Interviewer: The target is a MIP18 family-like domain-containing protein.

Its sequence is: MTDKETVWTEDEINAIKEHIVAALEQVIDPELGIDIVNLGLVYEVELYNGGQCVIKMTLTTMGCPLADVITEHIIQALKEVPEVSETKVELVWYPAWTTDRMSRYARIALGIR

The starting antibody Fv, numbered sequentially along each chain, is: VH: QVQLVQSGAEVKKPGASVKVSCKASGYSNVFYPIHWVRQAPGQGLEWMGETNMKLGSTTYNEKFKGKATMTRDTSTSTAYMELSSLRSEDTAVYYCTIKEGPETGFAYWGQGTLVTVSS VL: DIVMTQTPLSLSVTPGQPASISCRSSQSLVARDGDTYLEWYLQKPGQSPKLLIYKVSNRASGVPDRFSGSGSGTDFTLKISRVEAEDVGVYYCFQTVQAPLTFGQGTKLEIK

The predicted pose of the binder on its target:
Amino acid sequence: MTDKETVWTEDEINAIKEHIVAALEQVIDPELGIDIVNLGLVYEVELYNGGQCVIKMTLTTMGCPLADVITEHIIQALKEVPEVSETKVELVWYPAWTTDRMSRYARIALGIR
Amino acid sequence: QVQLVQSGAEVKKPGASVKVSCKASGYSNVFYPIHWVRQAPGQGLEWMGETNMKLGSTTYNEKFKGKATMTRDTSTSTAYMELSSLRSEDTAVYYCTIKEGPETGFAYWGQGTLVTVSS
Amino acid sequence: DIVMTQTPLSLSVTPGQPASISCRSSQSLVARDGDTYLEWYLQKPGQSPKLLIYKVSNRASGVPDRFSGSGSGTDFTLKISRVEAEDVGVYYCFQTVQAPLTFGQGTKLEIK
């Protein structure tokens, strides 16, 4: 057996996910100037044993060029999380994004009540 | 493993307010919202809104804007719903509920909190 | 708002016989991802609602295979192939395509 069996406890997974979310808060939507977490674009953070991370997220509009930029920024940001060995970004369109999904900080920053 | 435990029954007079709590345990996805559903006596189910547990952002059913205020405390994994200016029509069982994932249904429900508004 | 209409509102069934409950939505329940977000719940007397079916036809964990869901677009059906005494309660359809999320008015199932 040459493969390392990495089995994290639930507390360990949750701690790593907190680091992942903190890293995602550094990823700025280039048109809105607000991070993707506060915009309410991140729907799930999945972390599997062995360090595979899946980020399920959506977009505010159908901007294909912005999708690629944001995806690359996510991949780069998660390299700062040592427990993450691989990052997949999965774009989803359910549930639909609305401005109600934004944090209060983001709503104030963008002038939305 | 996931459990939602709600605060106990309340009896209130018209014009008062009430704050119902819903503590989540065994559930670690902070991006999934906790939803609130009401059921008046002998009536059907009615969705009231949802609160994102990470961001505190809330989507309200327009019918309950101004009546309900939904908040959360991330340190205790607890969602709150406050009902203001209570009227007899607000007498109902209030449930909290959560999904296992965005595409699934509400697999986990609190036990319900009966709020009775009477003079 | 998407209005969910159930028929019948009440159903009395002999044990062992099939039952069928219809749910019609005022708008398509097909979301942008191409999936249809229609759910069924059972609320037994004195209990919290329990998920039976999600995404039209997927049974939730622990739900017996005598329950099945079908339909598309705006027309949906819950079938119970052989009704048992434990199936008594109120059945609700529910849409999660857009806010406000909405239930049907409920169908009460009783045993004859």
């Amino acid at each position: 057996m040459t493969d390392k069996e990495t089995v994290w406890t639930e507390d360990e997974i949750n701690a790593i996910k907190e680091h992942i979310v903190a890293a995602l808060e550094q990823v700025i939507d280039p048109e809105l100037g607000i991070d993707i977490v506060n915009l309410g674009l991140v729907y799930e953070v999945e972390l599997y044993n062995g360090g595979q991370c899946v980020i399920k997220m959506t977009l505010t509009t159908m901007g294909c060029p912005l999708a690629d930029v944001i995806t690359e920024h996510i991949i780069q940001a998660l390299k700062e999380v040592p427990e993450v060995s691989e990052t997949k970004v999965e774009l989803v369109w359910y549930p639909a994004w609305t401005t109600d999904r934004m944090s209060r900080y983001a709503r104030i920053a963008l002038g939305i009540r | 493993q996931v459990q939602l435990v709600q605060s106990g029954a309340e009896v209130k007079k018209p014009g008062a307010s009430v704050k119902v709590s819903c503590k989540a345990s065994g559930y670690s996805n902070v991006f999934y919202p906790i939803h609130w559903v009401r059921q008046a006596p002998g009536q059907g189910l009615e969705w009231m809104g949802e609160t994102n547990m990470k961001l505190g952002s809330t989507t309200y059913n327009e019918k309950f804007k101004g009546k309900a205020t939904m908040t959360r405390d991330t340190s205790t994994s607890t969602a709150y719903m406050e009902l203001s200016s209570l009227r007899s029509e607000d007498t109902a069982v209030y449930y909290c509920t959560i999904k296992e994932g965005p595409e699934t249904g509400f697999a986990y429900w609190g036990q319900g909190t009966l709020v009775t508004v009477s003079s | 708002d998407i209005v969910m209409t159930q028929t019948p509102l009440s159903l009395s069934v002999t044990p062992g016989q099939p039952a069928s409950i219809s749910c019609r939505s005022s708008q398509s329940l097909v979301a942008r991802d191409g999936d249809t977000y229609l759910e069924w719940y059972l609320q037994k007397p004195g209990q919290s609602p329990k998920l039976l079916i999600y995404k039209v036809s997927n049974r939730a964990s622990g739900v017996p295979d005598r329950f099945s869901g079908s339909g598309s677009g705006t027309d949906f059906t819950l079938k119970i192939s052989r009704v048992e005494a434990e199936d008594v309660g109120v059945y609700y359809c529910f849409q999660t395509v857009q806010a406000p999320l909405t239930f049907g008015q409920g169908t009460k199932l009783e045993i004859k």

Designer: All structures and binding changes here are a computational model's predictions, not measurements.

Interviewer: What happens with D to N at VL position 35?

Designer: VL D35, in CDR-L1, has no steady contact with the target, yet the predicted effect is strongly negative. The variant cannot be placed on the target with confidence, and the contacts do not explain why. We keep the starting design.

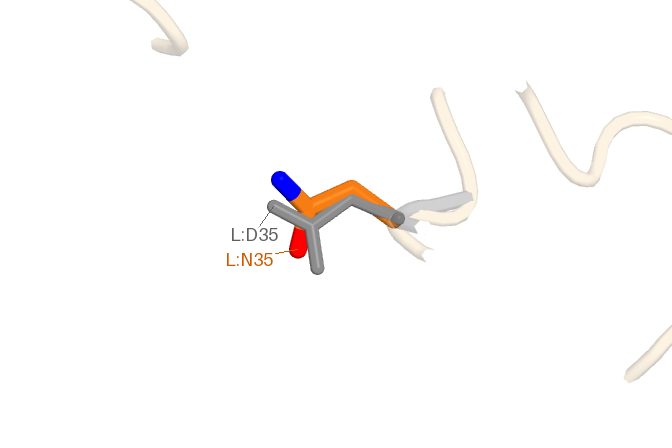
VL D to N at position 35, with the old side chain gray, the new one orange, and no target residues, blue elsewhere, near enough to draw. Dashes in these pictures mark polar contacts in a single prediction; some don't hold up in repeat predictions, and the text doesn't count them.

Interviewer: And S to M at VH position 57?

Designer: This CDR-H2 serine rests against target R101 and hydrogen-bonds to its backbone. With methionine, predicted binding is much weaker, and no reliable pose emerges. Losing the hydroxyl and adding bulk may both hurt.

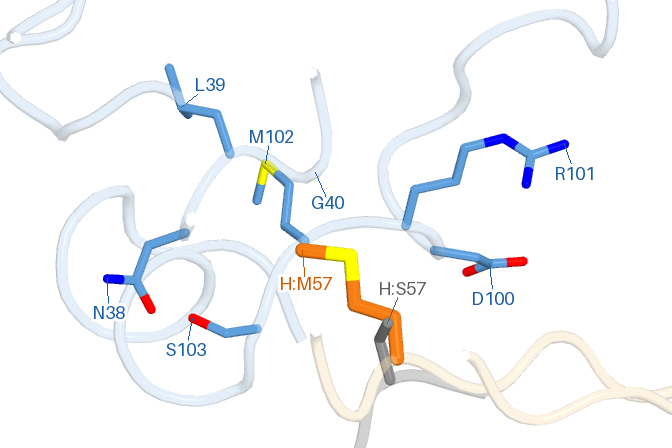
VH S to M at position 57, near target D100 through S103.

Interviewer: What about Y to R at VH position 32?

Designer: VH Y32, in CDR-H1, lies against target E44 and hydrogen-bonds to it. The replacement is predicted to be beneficial. Arginine forms a salt bridge with E44, so charge pairing probably suits this acidic strand. Elsewhere, VH K99 gains a hydrogen bond to target Y94, and VL R32 meets target W93. This variant becomes the current lead.

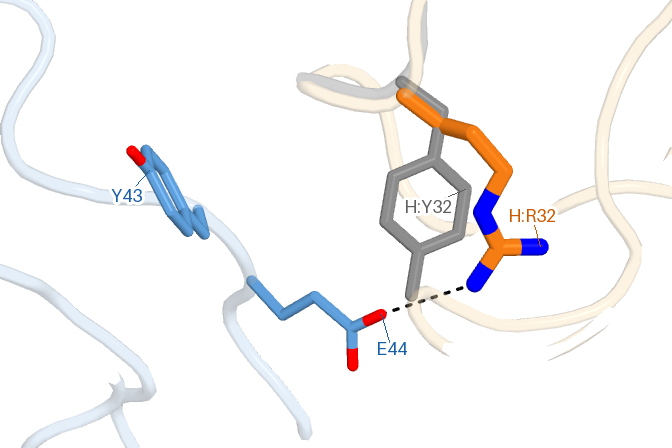
VH Y to R at position 32, with target Y43 and E44.

Interviewer: How does Y to M at VL position 37 fare?

Designer: That CDR-L1 tyrosine sits against target Y94. The variant ranks far worse than the current lead. Methionine still touches Y94, but VH K99 and VL T96 lose their hydrogen bonds to it, despite new packing nearby. The binder's ring may hold Y94 in position for those bonds.

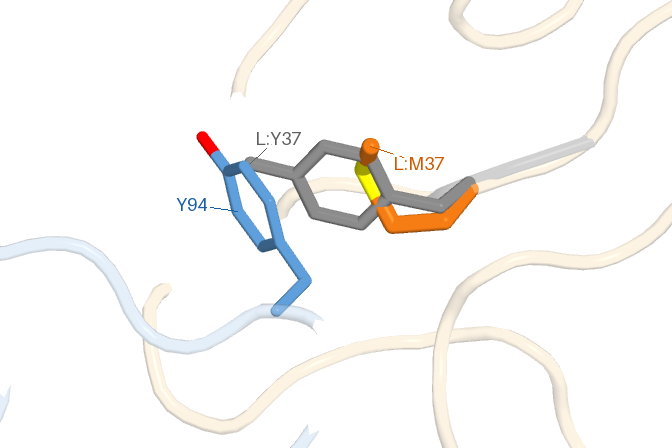
VL Y to M at position 37, beside target Y94.

Interviewer: And F to Y at VH position 31?

Designer: In CDR-H1, F31 nestles among target V21, V37, V42, Y43 and V45. Tyrosine is predicted to be strongly deleterious, leaving the binding pose uncertain. This largely hydrophobic patch probably accommodates the added hydroxyl poorly.

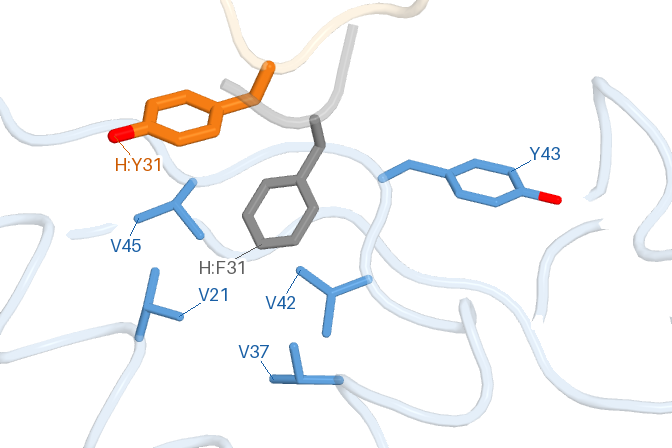
VH F to Y at position 31, among target V21, V37, V42, Y43 and V45.

Interviewer: What does Y to R at VL position 37 do?

Designer: It removes the ring lying against target Y94, and the variant comes out far behind in the prediction. Arginine finds no lasting partner, and the pose shifts. VH K99 loses its bond to Y94, while VL R32 leaves target W93 and VH N29 leaves target E44. A flexible, charged side chain seems a poor substitute for the ring.

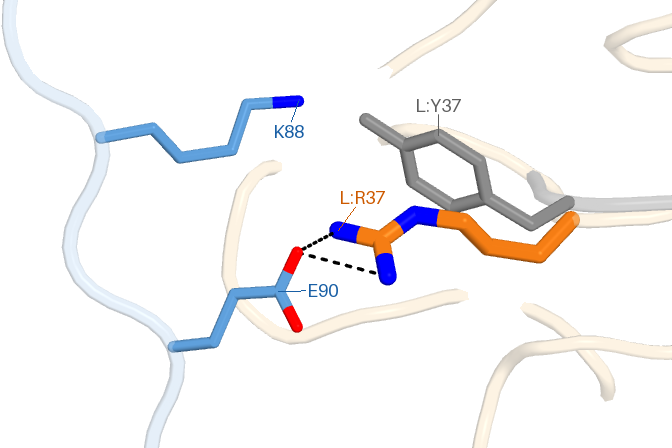
VL Y to R at position 37, with target K88 and E90.

Interviewer: What about T to D at VL position 96?

Designer: This CDR-L3 threonine hydrogen-bonds to target Y94 through both backbone and side chain. Predicted binding is much weaker. Aspartate forms salt bridges with target R104 and R113 and a backbone hydrogen bond to R104, but in a different pose. The charge may be ill-suited beside Y94, and the new pairings apparently do not compensate.

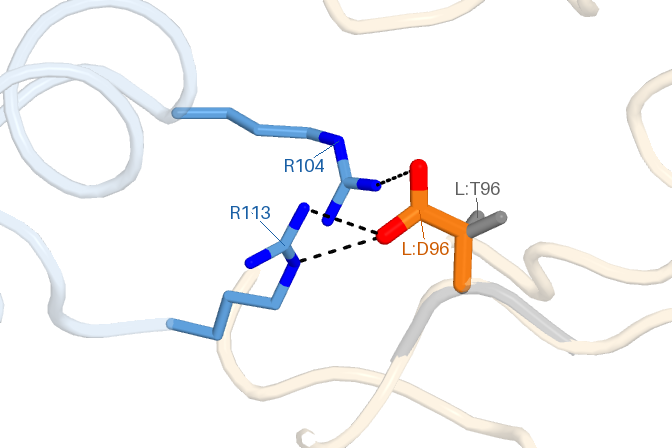
VL T to D at position 96, with target R104 and R113.

Interviewer: And P to I at VH position 102?

Designer: The proline, in CDR-H3, touches target E44. The predicted effect is positive. Isoleucine packs against target Y43, E44 and V92, and its backbone hydrogen-bonds to E44. It probably helps both by covering more nonpolar surface and by supplying the backbone NH that proline lacks. The current lead now carries VH R32 and I102.

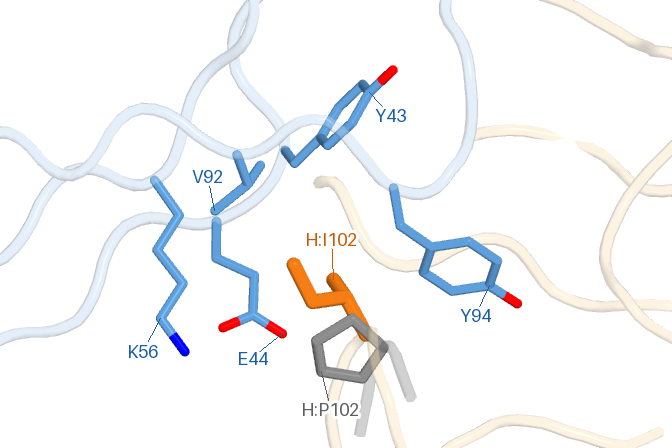
VH P to I at position 102, with target Y43, E44, K56, V92 and Y94.

Interviewer: What comes of K to W at VH position 54?

Designer: This CDR-H2 lysine forms a salt bridge with target E25. The variant ranks far worse. The antibody adopts another pose, with tryptophan against target K17 and V45. A bulky neutral ring cannot replace the charge pair, and may not fit the original arrangement.

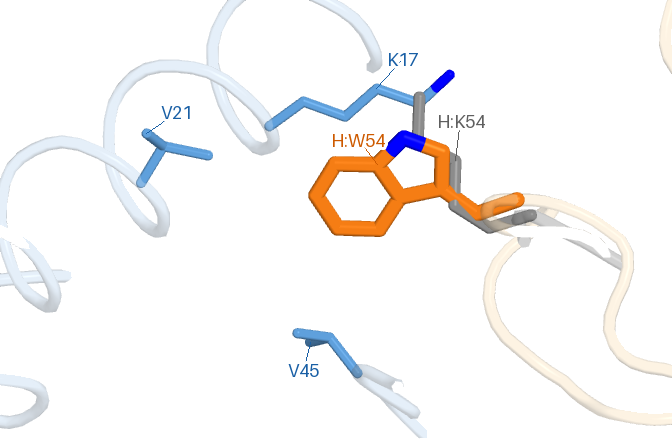
VH K to W at position 54, with target K17, V21 and V45.

Interviewer: How about F to L at VH position 31?

Designer: This is the ring among the target's valines and Y43. The replacement is predicted to be neutral. Leucine retains only target V42, while VH N29 loses its contacts with target E44 and E46, and VH I102 loses its backbone bond. Those losses leave the tie unexplained, though together with the tyrosine variant it suggests that staying nonpolar matters more than being aromatic. We keep F31.

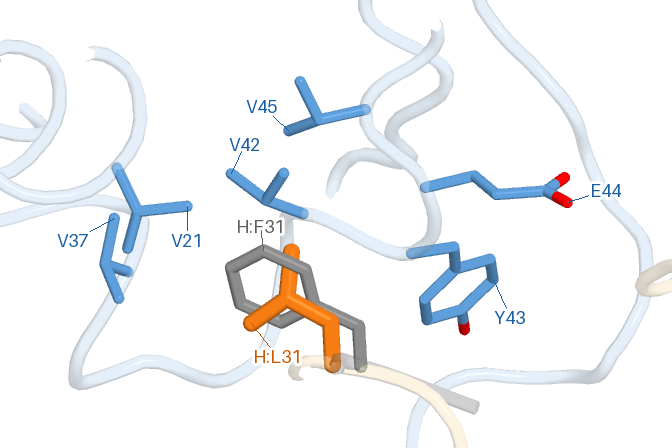
VH F to L at position 31, with target V21, V37 and V42 through V45.

Interviewer: And Y to T at VL position 37?

Designer: Again the ring against target Y94 goes, and the predicted effect is strongly negative. Threonine touches Y94, but the bonds to it from VH K99 and the VL T96 backbone disappear, as does one from VH S28 to target K17. VH E103 gains a salt bridge with target K56 but nears the like-charged target E90. All three replacements here cost the K99 bond, suggesting that the tyrosine organizes this area.

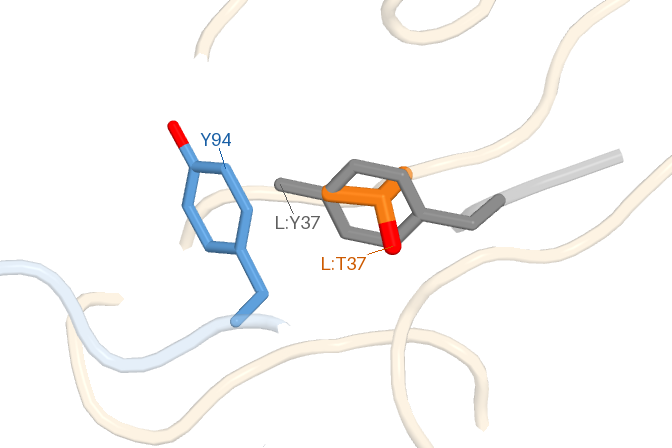
VL Y to T at position 37, beside target Y94.

Interviewer: What about Y to G at VH position 27?

Designer: This CDR-H1 tyrosine only grazes target E10. Even so, the variant comes out far behind in the prediction. Glycine makes no stable contact and the pose moves, breaking the links from VH N29, E50 and K99 to target E46, R101 and Y94, respectively. The tyrosine may support the loop's shape, which flexible glycine could loosen.

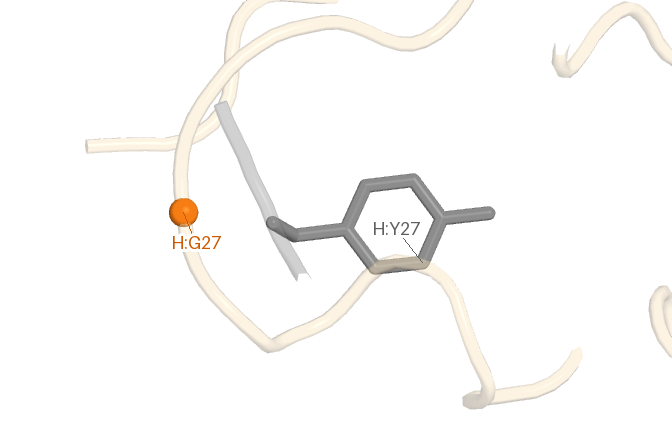
VH Y to G at position 27, with no target residue near enough to draw.

Interviewer: What happens with T to G at VL position 96?

Designer: The threonine has two hydrogen bonds to target Y94, and predicted binding is about unchanged with glycine. The backbone bond survives, though VH F31 loses touch with target Y43. The hydroxyl seems dispensable, so aspartate's problem is more likely what it adds. T96 stays.

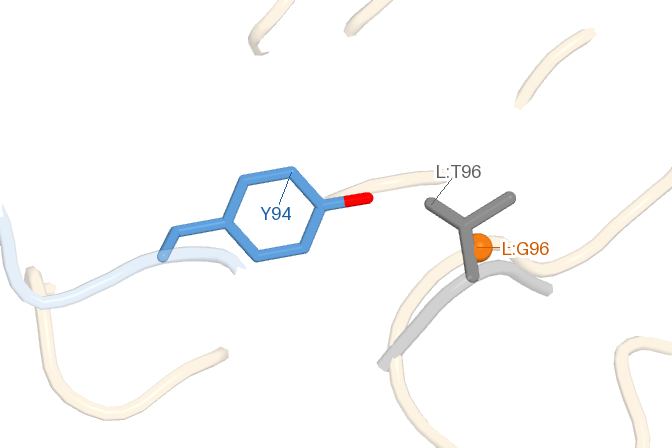
VL T to G at position 96, beside target Y94.

Interviewer: And S to P at VH position 57?

Designer: Here the serine is bonded to the backbone of target R101. Proline ranks worse. It packs against target R101 and M102 without that hydrogen bond, and VH K54 loses its salt bridge with target E25. As with methionine, a nonpolar side chain seems unable to make up for the hydroxyl.

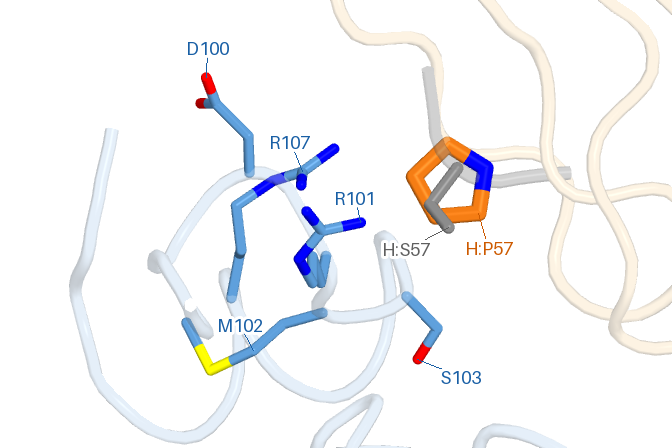
VH S to P at position 57, with target D100 through S103 and R107.

Interviewer: What does S to K at VH position 28 do?

Designer: This CDR-H1 serine hydrogen-bonds to target K17 through backbone and side chain. The predicted effect is negligible. Lysine keeps the backbone bond, which may be the more useful one. The salt bridge between VH K54 and target E25 also drops out, so that pairing alone may not explain the tryptophan variant's decline. We keep S28.

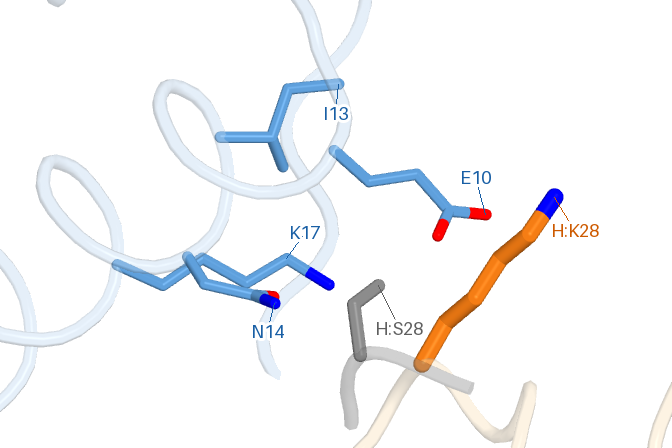
VH S to K at position 28, with target E10, I13, N14 and K17.

Interviewer: Which design is best overall?

Designer: The one with Y to R at VH position 32 and P to I at VH position 102. It ranks far better than the start, with a confidently predicted interface.

Its sequence is: VH: QVQLVQSGAEVKKPGASVKVSCKASGYSNVFRPIHWVRQAPGQGLEWMGETNMKLGSTTYNEKFKGKATMTRDTSTSTAYMELSSLRSEDTAVYYCTIKEGIETGFAYWGQGTLVTVSS VL: DIVMTQTPLSLSVTPGQPASISCRSSQSLVARDGDTYLEWYLQKPGQSPKLLIYKVSNRASGVPDRFSGSGSGTDFTLKISRVEAEDVGVYYCFQTVQAPLTFGQGTKLEIK

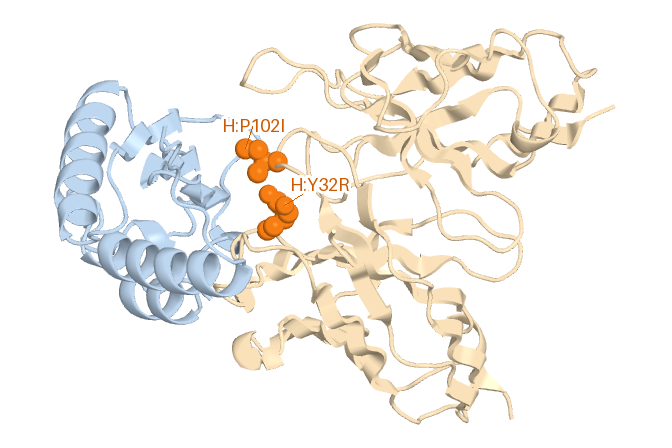
The final complex, with the target pale blue, the antibody pale orange and the changed side chains as orange spheres.

Interviewer: What does this target want from a binder?

Designer: The predictions favor a positive side chain at VH 32, where arginine pairs with target E44 and, in the final design, E46. They favor nonpolar residues on either side: phenylalanine or leucine at VH 31 on the valine patch, and isoleucine at VH 102 against target Y43 and V92, its backbone bonded to E44.

Around target Y94, they favor tyrosine at VL 37, with hydrogen bonds from VH K99 and the VL 96 backbone. Target R101 is best met by a small polar serine at VH 57, alongside the salt bridge from VH E50. Lysine is preferred to tryptophan at VH 54, facing target E25.

The predictions argue against a hydroxyl on the VH 31 ring, a negative charge at VL 96, and methionine or proline at VH 57. They also favor retaining VH Y27 and VL D35, even though these hardly meet the target, if at all.